Mutating a nanobody against a Virgibacillus NTF2 family protein

Target sequence: MNRKQAYDFLTEVYQEILVAMRIEKIPYYFSKNYIQTTDGVSSNITEFTNHISALNEVVNSISISPFYDFLFDEKKQTVTLRYTVAVDKIDGNTGEIEVIAIFELSDNLILRCNEQSCPLNQDEELKQLAKINY

Starting nanobody sequence: QVQLVESGGGVVQAGGSLRLSCAASGSISNAFILAWYRQAPGNVRRLVAAIYPRFGFANYEDSVRGRFTISRDNAENTVSLQMNSLKPEDTAIYYCNVDFGGGSRRGSYDSWGQGTQVTVSS

In silico complex, binder last:
């Protein structure tokens, strides 16, 4: 892929797989040998698919920001990107998470992802503890 | 949502060839994915081949790679599957699919055809 193709491809992947949770489309975008590492925990393609299915049971919606740091090495077919995830849970709770991710592409599929996440509502938990005293 | 009509199915001997065609009632130029699926009796629908119009590449199930070729014609609003070196395990109902994206978790904007039977005899 070139840089424009990689950006549009990953945008489509996030829209279809994470936001819409179209798990039947995972083979369109991910290698059968896919490994995802999130905060040091690795999952294969089967475990990844099961995780997306499990999200369907606990969230009303997920949305993502545009990628605001998108770096592409065309020779290595490797993407680094940052974005924010907004989650609306079935129980009415909401959360926001900043993600930095590295994707390795092979044969126009995602072969590997290594990502770190940072919940943006840490102060919200501390605020809830402070409210107990009121 | 477009209507899809598959054609070109039939009975063929092993080692033979068939060309499936899918005619769309409207434009497919904005589709995210144009695909062929197949379903053998008692099995789920499985992806056979896909074209990604925005990126200009194709992907294939491993068992058909090198034997099958997916193509499109934007002017005719058609998707085709050239199937060569057919094997008895290729026997299935073949479905055309057009995915326009933007679907919901339970609803989809993608369209399906009625299917066309392919039977490969040994």
């Amino acid at each position: 892929m070139n840089r424009k193709q990689a950006y549009d491809f990953l945008t489509e992947v996030y829209q279809e797989i994470l936001v819409a949770m179209r798990i039947e489309k995972i083979p369109y975008y991910f290698s059968k040998n896919y490994i995802q590492t999130t905060d040091g925990v690795s999952s294969n393609i089967t475990e990844f698919t099961n995780h997306i299915s499990a999200l369907n049971e606990v969230v009303n919606s997920i949305s993502i920001s545009p990628f605001y740091d998108f770096l592409f090495d065309e020779k290595k077919q490797t993407v680094t990107l940052r974005y924010t995830v907004a989650v609306d849970k079935i129980d009415g709770n909401t959360g926001e998470i900043e993600v930095i991710a590295i994707f390795e592409l092979s044969d126009n599929l995602i072969l590997r992802c290594n990502e770190q996440s940072c919940p943006l509502n840490q102060d919200e938990e501390l605020k809830q503890l402070a409210k107990i005293n009121y | 949502q477009v209507q899809l009509v598959e054609s070109g199915g039939g009975v063929v001997q092993a080692g033979g060839s068939l060309r499936l065609s899918c005619a769309a009632s409207g434009s497919i130029s904005n589709a995210f994915i144009l695909a062929w699926y197949r379903q053998a009796p008692g099995n789920v629908r499985r992806l056979v081949a896909a074209i990604y119009p925005r990126f200009g590449f194709a992907n294939y199930e491993d068992s058909v790679r090198g034997r099958f070729t997916i193509s499109r014609d934007n002017a005719e609003n058609t998707v085709s599957l050239q199937m060569n070196s057919l094997k008895p395990e290729d026997t299935a109902i073949y479905y055309c699919n057009v995915d326009f994206g933007g679907g919901s978790r339970r609803g989809s904007y993608d369209s399906w055809g009625q299917g066309t039977q392919v039977t490969v005899s040994s």

The target is a nuclear transport factor 2 family protein from Virgibacillus. The site considered here includes helical residues such as Q5, F9, E16 and Y28, loop residues such as M21, R22 and N108, and the strand residues N60 and L109. Both chains are numbered sequentially, with no antibody numbering scheme. Every structure and every reported effect comes from a computed prediction of the interface, and none is measured. The starting nanobody, which cannot be placed on the target with confidence, is the first best design so far.

The first mutant changes G to H at position 101 and R to F at position 105, both in CDR3. Predicted binding worsens. The mutations replace a flexible glycine and a positive charge with rings, but neither design settles on the target, so there are no contacts to explain the drop. The starting sequence stays.

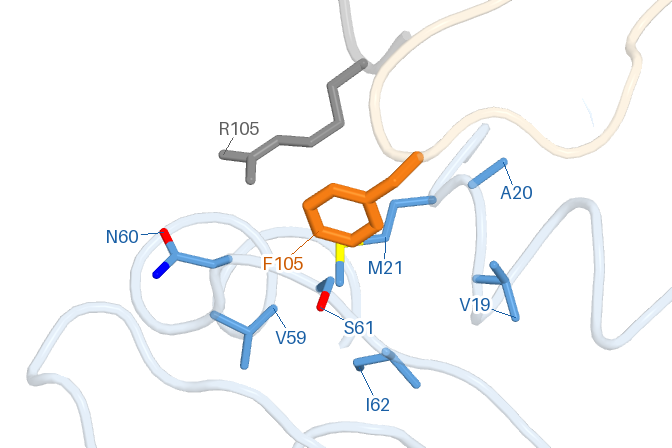
R to F at position 105 near target M21, V59 and N60, with the old binder laid onto the new pose, the old side chain gray, the new one orange and target residues blue. The close-ups each come from a single predicted structure, whose polar contacts are dashed; the text goes by what most predictions agree on, which may be fewer bonds.

With F to K at position 32 in CDR1 and S to T at position 104 in CDR3, the predicted binding outlook is strongly positive. A credible complex appears where there was none. Binder K32 forms a salt bridge with target E16, which phenylalanine cannot do, while T104 only grazes target A20. The charge pair is the more plausible cause, although the mutations are not tested apart. Both carry forward as the best design so far.

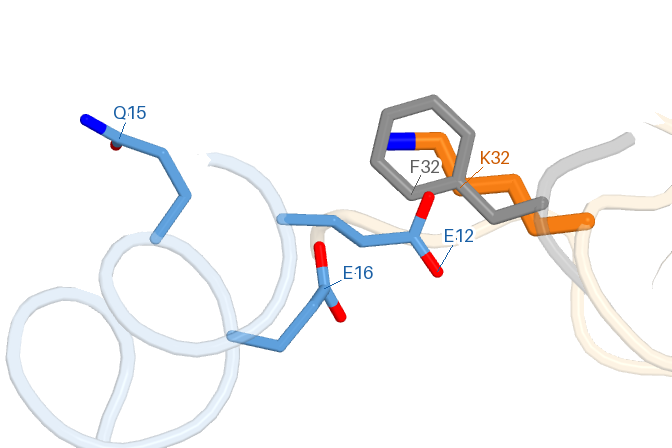
F to K at position 32, with target E12, Q15 and E16.

Changing F to L at position 57 in CDR2 and Y to R at position 109 in CDR3 likely makes a far looser binder than the best design so far. Binder F57 lies against target M1, F9 and N108, whereas Y109 only brushes target R22. The mutant has no dependable placement. Leucine may fit the F57 surface less well, and the new arginine may be repelled by R22. Neither is kept.

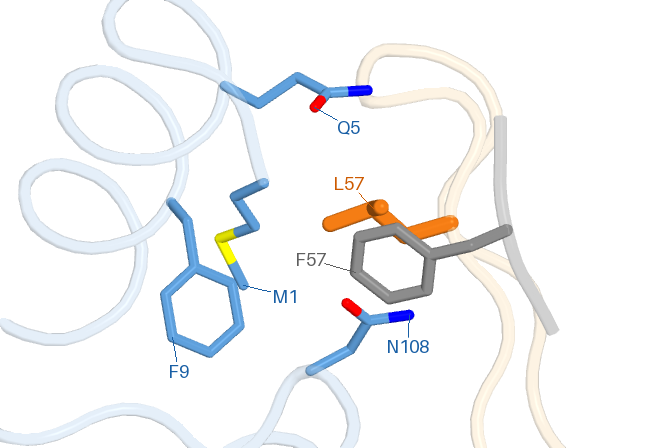
F to L at position 57, with target M1, Q5, F9 and N108.

The binder is next changed by A to F at position 35 in CDR1, R to H at position 54 in CDR2 and R to V at position 105. The predicted result is a severe impairment, and the model can no longer place it reliably. Binder A35 sits against target Y28, where a large ring may not fit. R54 has a salt bridge to target D8. R105 rests on target M21, N56 and N60 and hydrogen bonds to the backbone of V59 and N60, bonds a valine side chain cannot make. Any of these could account for the loss, and all are discarded.

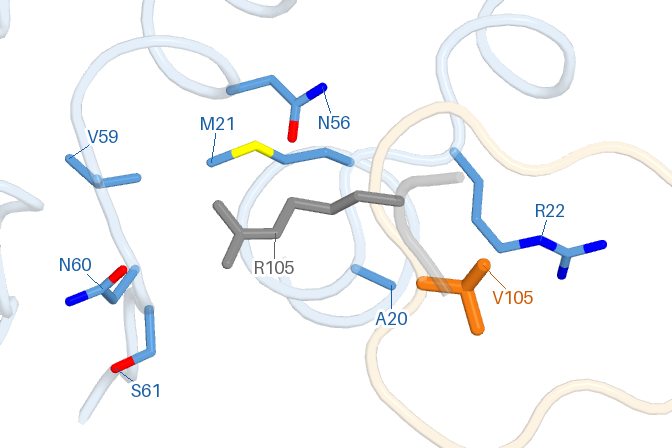
R to V at position 105, with the mutant laid onto the earlier pose beside target M21, N56, V59 and N60.

Should the binder carry R to K at position 54 and F to A at position 55 in CDR2, its affinity is expected to fall sharply. Binder F55 covers target Q5, D8, F9 and E12, and its backbone hydrogen bonds to Q5. Lysine preserves the charge at 54, but alanine removes most of the side chain at 55, a plausible reason why no trustworthy complex remains. The best design so far stands.

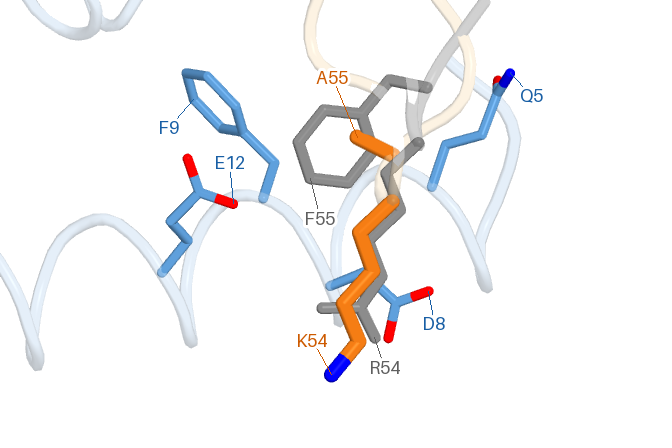
F to A at position 55 and R to K at position 54, with target Q5, D8, F9 and E12.

Once R to K at position 54 is introduced with F to Y at position 57, the nanobody is predicted to become a weaker binder. K54 still touches target D8 but loses the salt bridge. Y57 keeps target M1 and N108 and loses F9, perhaps because its hydroxyl suits that nonpolar spot poorly. Binder R105 also leaves target N60, and S108 loses a hydrogen bond to target R22. The mutant is set aside, though the survival of the complex with K54 points toward A55 in the previous collapse.

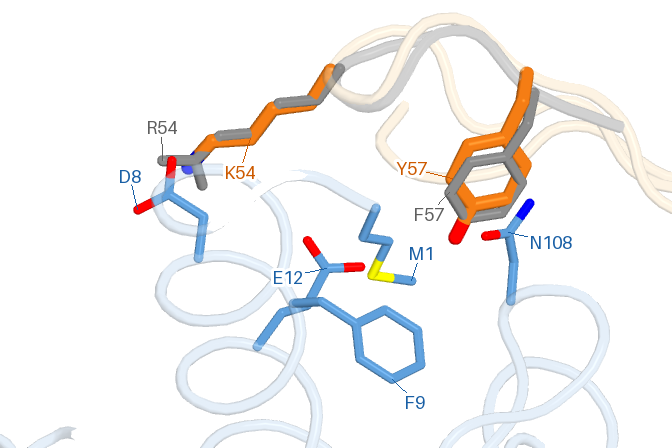
F to Y at position 57 and R to K at position 54, with target M1, D8, F9 and N108.

Predicted binding with I to L at position 33 in CDR1, F to Y at position 57 and D to Y at position 99 in CDR3 worsens greatly. The nanobody shifts on the target. Position 33 leaves target Y28 and Y29 for D91, and Y57 lands among V58, L129 and I132, hydrogen bonding to K89 and the E125 backbone. Binder D99, despite lying near the like charge of target E16, has salt bridges to R22 and K25. Y99 gives these up and meets target I90. The binder's links to target D8 and Q5 also go. The new surface appears a poor substitute, and nothing is kept.

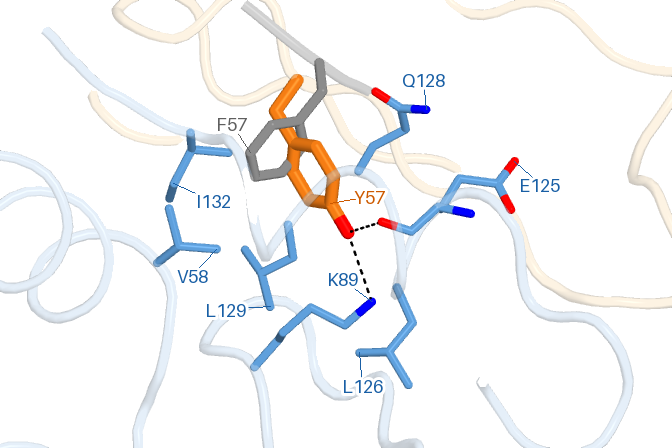
F to Y at position 57, with the old binder laid onto the new pose near target V58, K89, E125, L129 and I132.

For Y to I at position 52 in CDR2 and G to D at position 102 in CDR3, the computed binding outlook is strongly negative. Binder Y52 rests on target Y28 and hydrogen bonds to its backbone, while I52 touches Y29 instead. G102 makes backbone hydrogen bonds to target E16 and R22, but D102 holds no lasting contact. Aspartate may restrict the loop or be repelled by E16. Binder I33 also loses target Y29, and gains such as a salt bridge from R54 to target E12 do not compensate. The mutant is dropped.

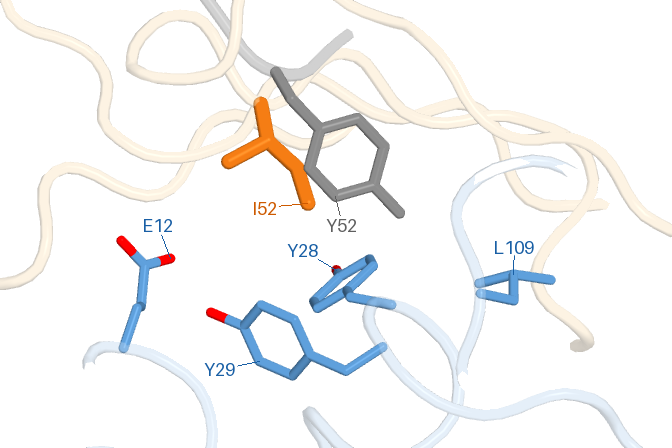
Y to I at position 52, with target E12, Y28, Y29 and L109.

In CDR3, S to H at position 108 and Y to R at position 109 likely loosen binding. Binder S108 hydrogen bonds to target R22, whereas H108 just skims target E24. Position 109 stays marginal to R22 either way. Farther off, binder K32 loses its salt bridge to E16 and R105 its contact with N60, suggesting that the disturbance spreads beyond the mutated residues. The best design so far is unchanged.

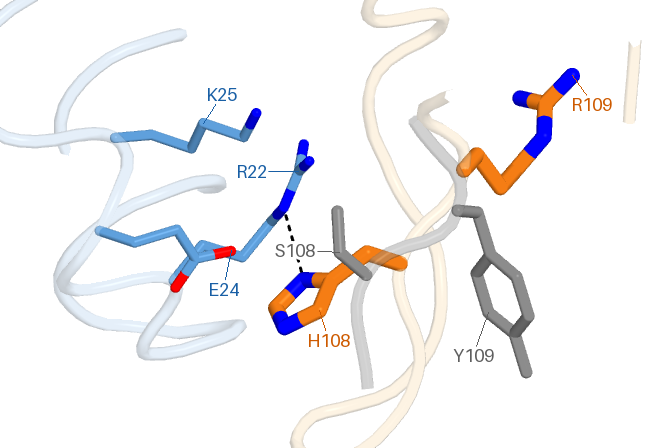
S to H at position 108 and Y to R at position 109, with target R22, E24 and K25.

The next mutant has F to T at position 55 and D to N at position 110 in CDR3. A large impairment of binding is predicted, with no reliable complex. Threonine, like alanine, offers much less nonpolar surface to the patch around target F9. Asparagine removes the charge behind the salt bridge from binder D110 to target K25. Either loss could matter, and neither mutation is retained.

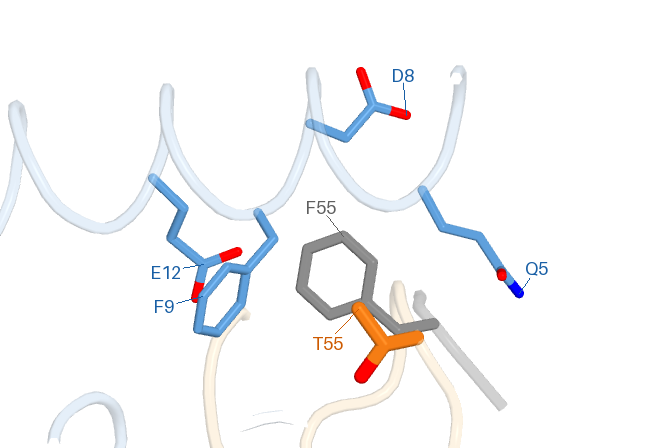
F to T at position 55, with target Q5, D8, F9 and E12.

If the binder carries T to A at position 104 and R to G at position 106 in CDR3, its affinity is expected to rise. The contacts explain little. Position 104 gives up its faint touch on target A20, G106 picks one up where R106 had no stable partner, and R105 stops resting on target N60. Shedding an unpaired arginine and adding flexibility may help the loop settle. Both mutations enter the best design so far.

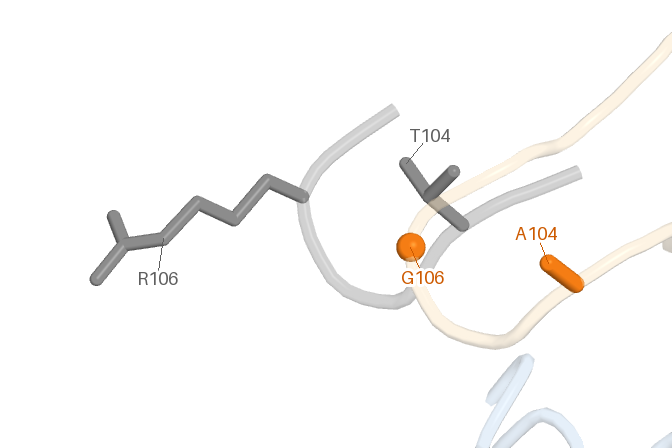
R to G at position 106 and T to A at position 104, with the old binder laid onto the new pose and no target residue close enough to draw.

Once Y to F at position 52, F to I at position 55 and F to I at position 57 are introduced, the nanobody is modelled as a tighter binder. F52 loses the hydrogen bond to the target Y28 backbone but touches both Y28 and Y29. I55 keeps its backbone bond to target Q5 and trades side-chain contact with E12 for Q5. I57 adds Q5 to M1, F9 and N108. New hydrogen bonds join the binder's G56 backbone to target Q5, its A58 backbone to N108, and its N59 to the Y28 backbone. The smaller side chains may let CDR2 sit closer, though no single mutation can be credited. Binder I33 leaves Y29 and R54 leaves D8, so that salt bridge appears dispensable here. This is now the best design so far.

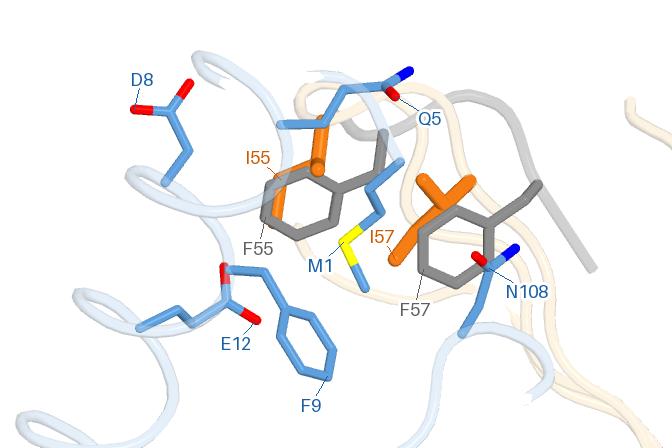
F to I at positions 55 and 57, with target M1, Q5, D8, F9 and N108.

Predicted binding with F to Y at position 52 and N to A at position 59 in CDR2 worsens markedly. Y52 regains the hydrogen bond to the target Y28 backbone and still touches Y28 and Y29. Binder N59 bonds to the backbone of target Y28 and N108 and lies against N108 and L109, but A59 retains only L109. Binder L47 loses target P27, G102 loses its bond to R22, and D62 nears the like charge of target D107. Since tyrosine worked at 52 in earlier designs, the missing asparagine is the likelier cause. The mutant is rejected.

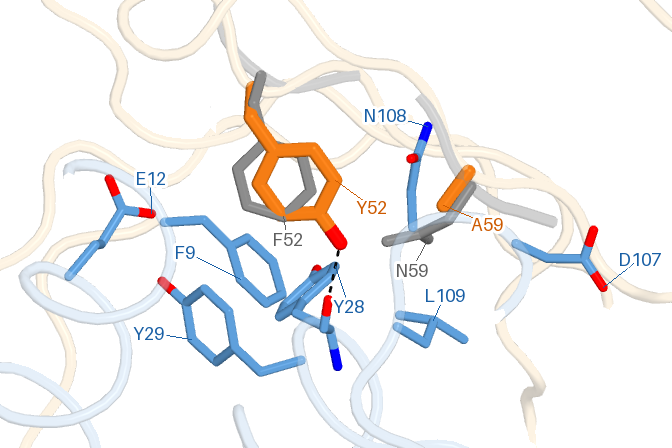
F to Y at position 52 and N to A at position 59, with target Y28, Y29, N108 and L109.

With F to L at position 52, N to R at position 59 and G to L at position 106, the predicted binding outlook is negative. L52 touches target F9 and Y29 but, like I52 before it, misses Y28. R59 bonds to the target P27 backbone and keeps L109, without bridging Y28 and N108. In the best design so far, binder G106 makes backbone-to-backbone hydrogen bonds with target A20 and M21, while L106 merely grazes R22 and E24. A side chain there may prevent so close an approach. None of the mutations is kept.

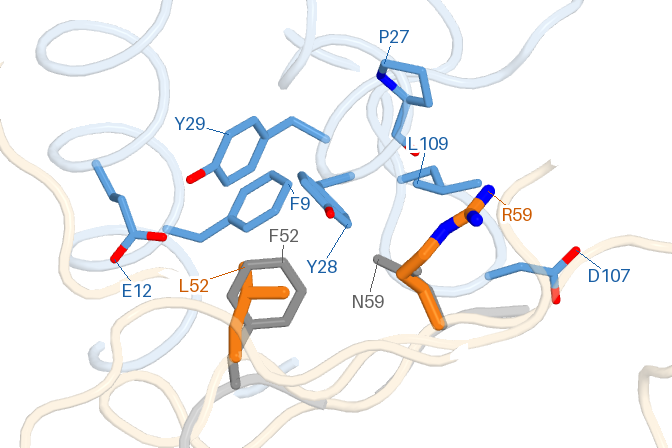
N to R at position 59 and F to L at position 52, with target F9, P27, Y28, Y29 and L109.

Changing I to V at position 55 and I to L at position 57 likely gives a looser binder. V55 still touches target Q5, D8 and F9 but loses the backbone hydrogen bond to Q5. L57 keeps target M1, Q5 and F9 and loses N108. Both remain nonpolar, so side-chain length and branching appear to matter. The isoleucines stay.

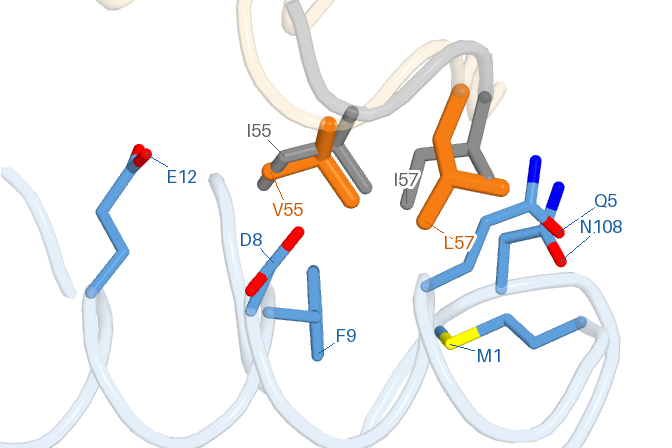
I to L at position 57 and I to V at position 55, with target M1, Q5, D8, F9 and N108.

The best design overall is the one that acquires F52, I55 and I57, on top of K32, A104 and G106. It has a confidently modelled interface and far better predicted binding than the start.

Final nanobody sequence: QVQLVESGGGVVQAGGSLRLSCAASGSISNAKILAWYRQAPGNVRRLVAAIFPRIGIANYEDSVRGRFTISRDNAENTVSLQMNSLKPEDTAIYYCNVDFGGGARGGSYDSWGQGTQVTVSS

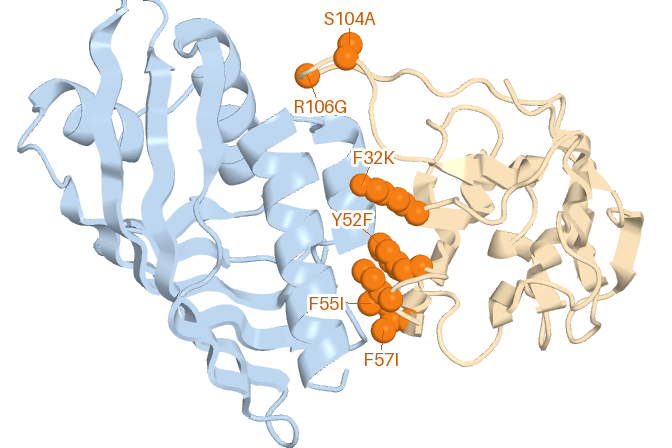
The final complex, with the target pale blue, the binder pale orange and side chains that differ from the start as orange spheres.

The predictions favor a binder that surrounds target Y28, here with I33, A35, Y37, L47, A50 and an aromatic ring at 52. They favor isoleucine at binder positions 55 and 57 over the patch around target Q5 and F9, and asparagine at 59 to link the backbone of target Y28 and N108. Charges pair binder K32 with target E16, D99 with K25, and R65 with D107. In CDR3, glycines at 102, 103 and 106 bring the backbone against target A20 to R22, while R105 reaches the backbone of target N56, V59 and N60.

The predictions disfavor designs with a side chain smaller than isoleucine at binder position 55, tyrosine or leucine at 57, an aliphatic residue at 52, bulk at 35, 102 or 106, or replacements for N59, D99 or R105. Because every mutant combines mutations, these preferences for individual positions remain inferences.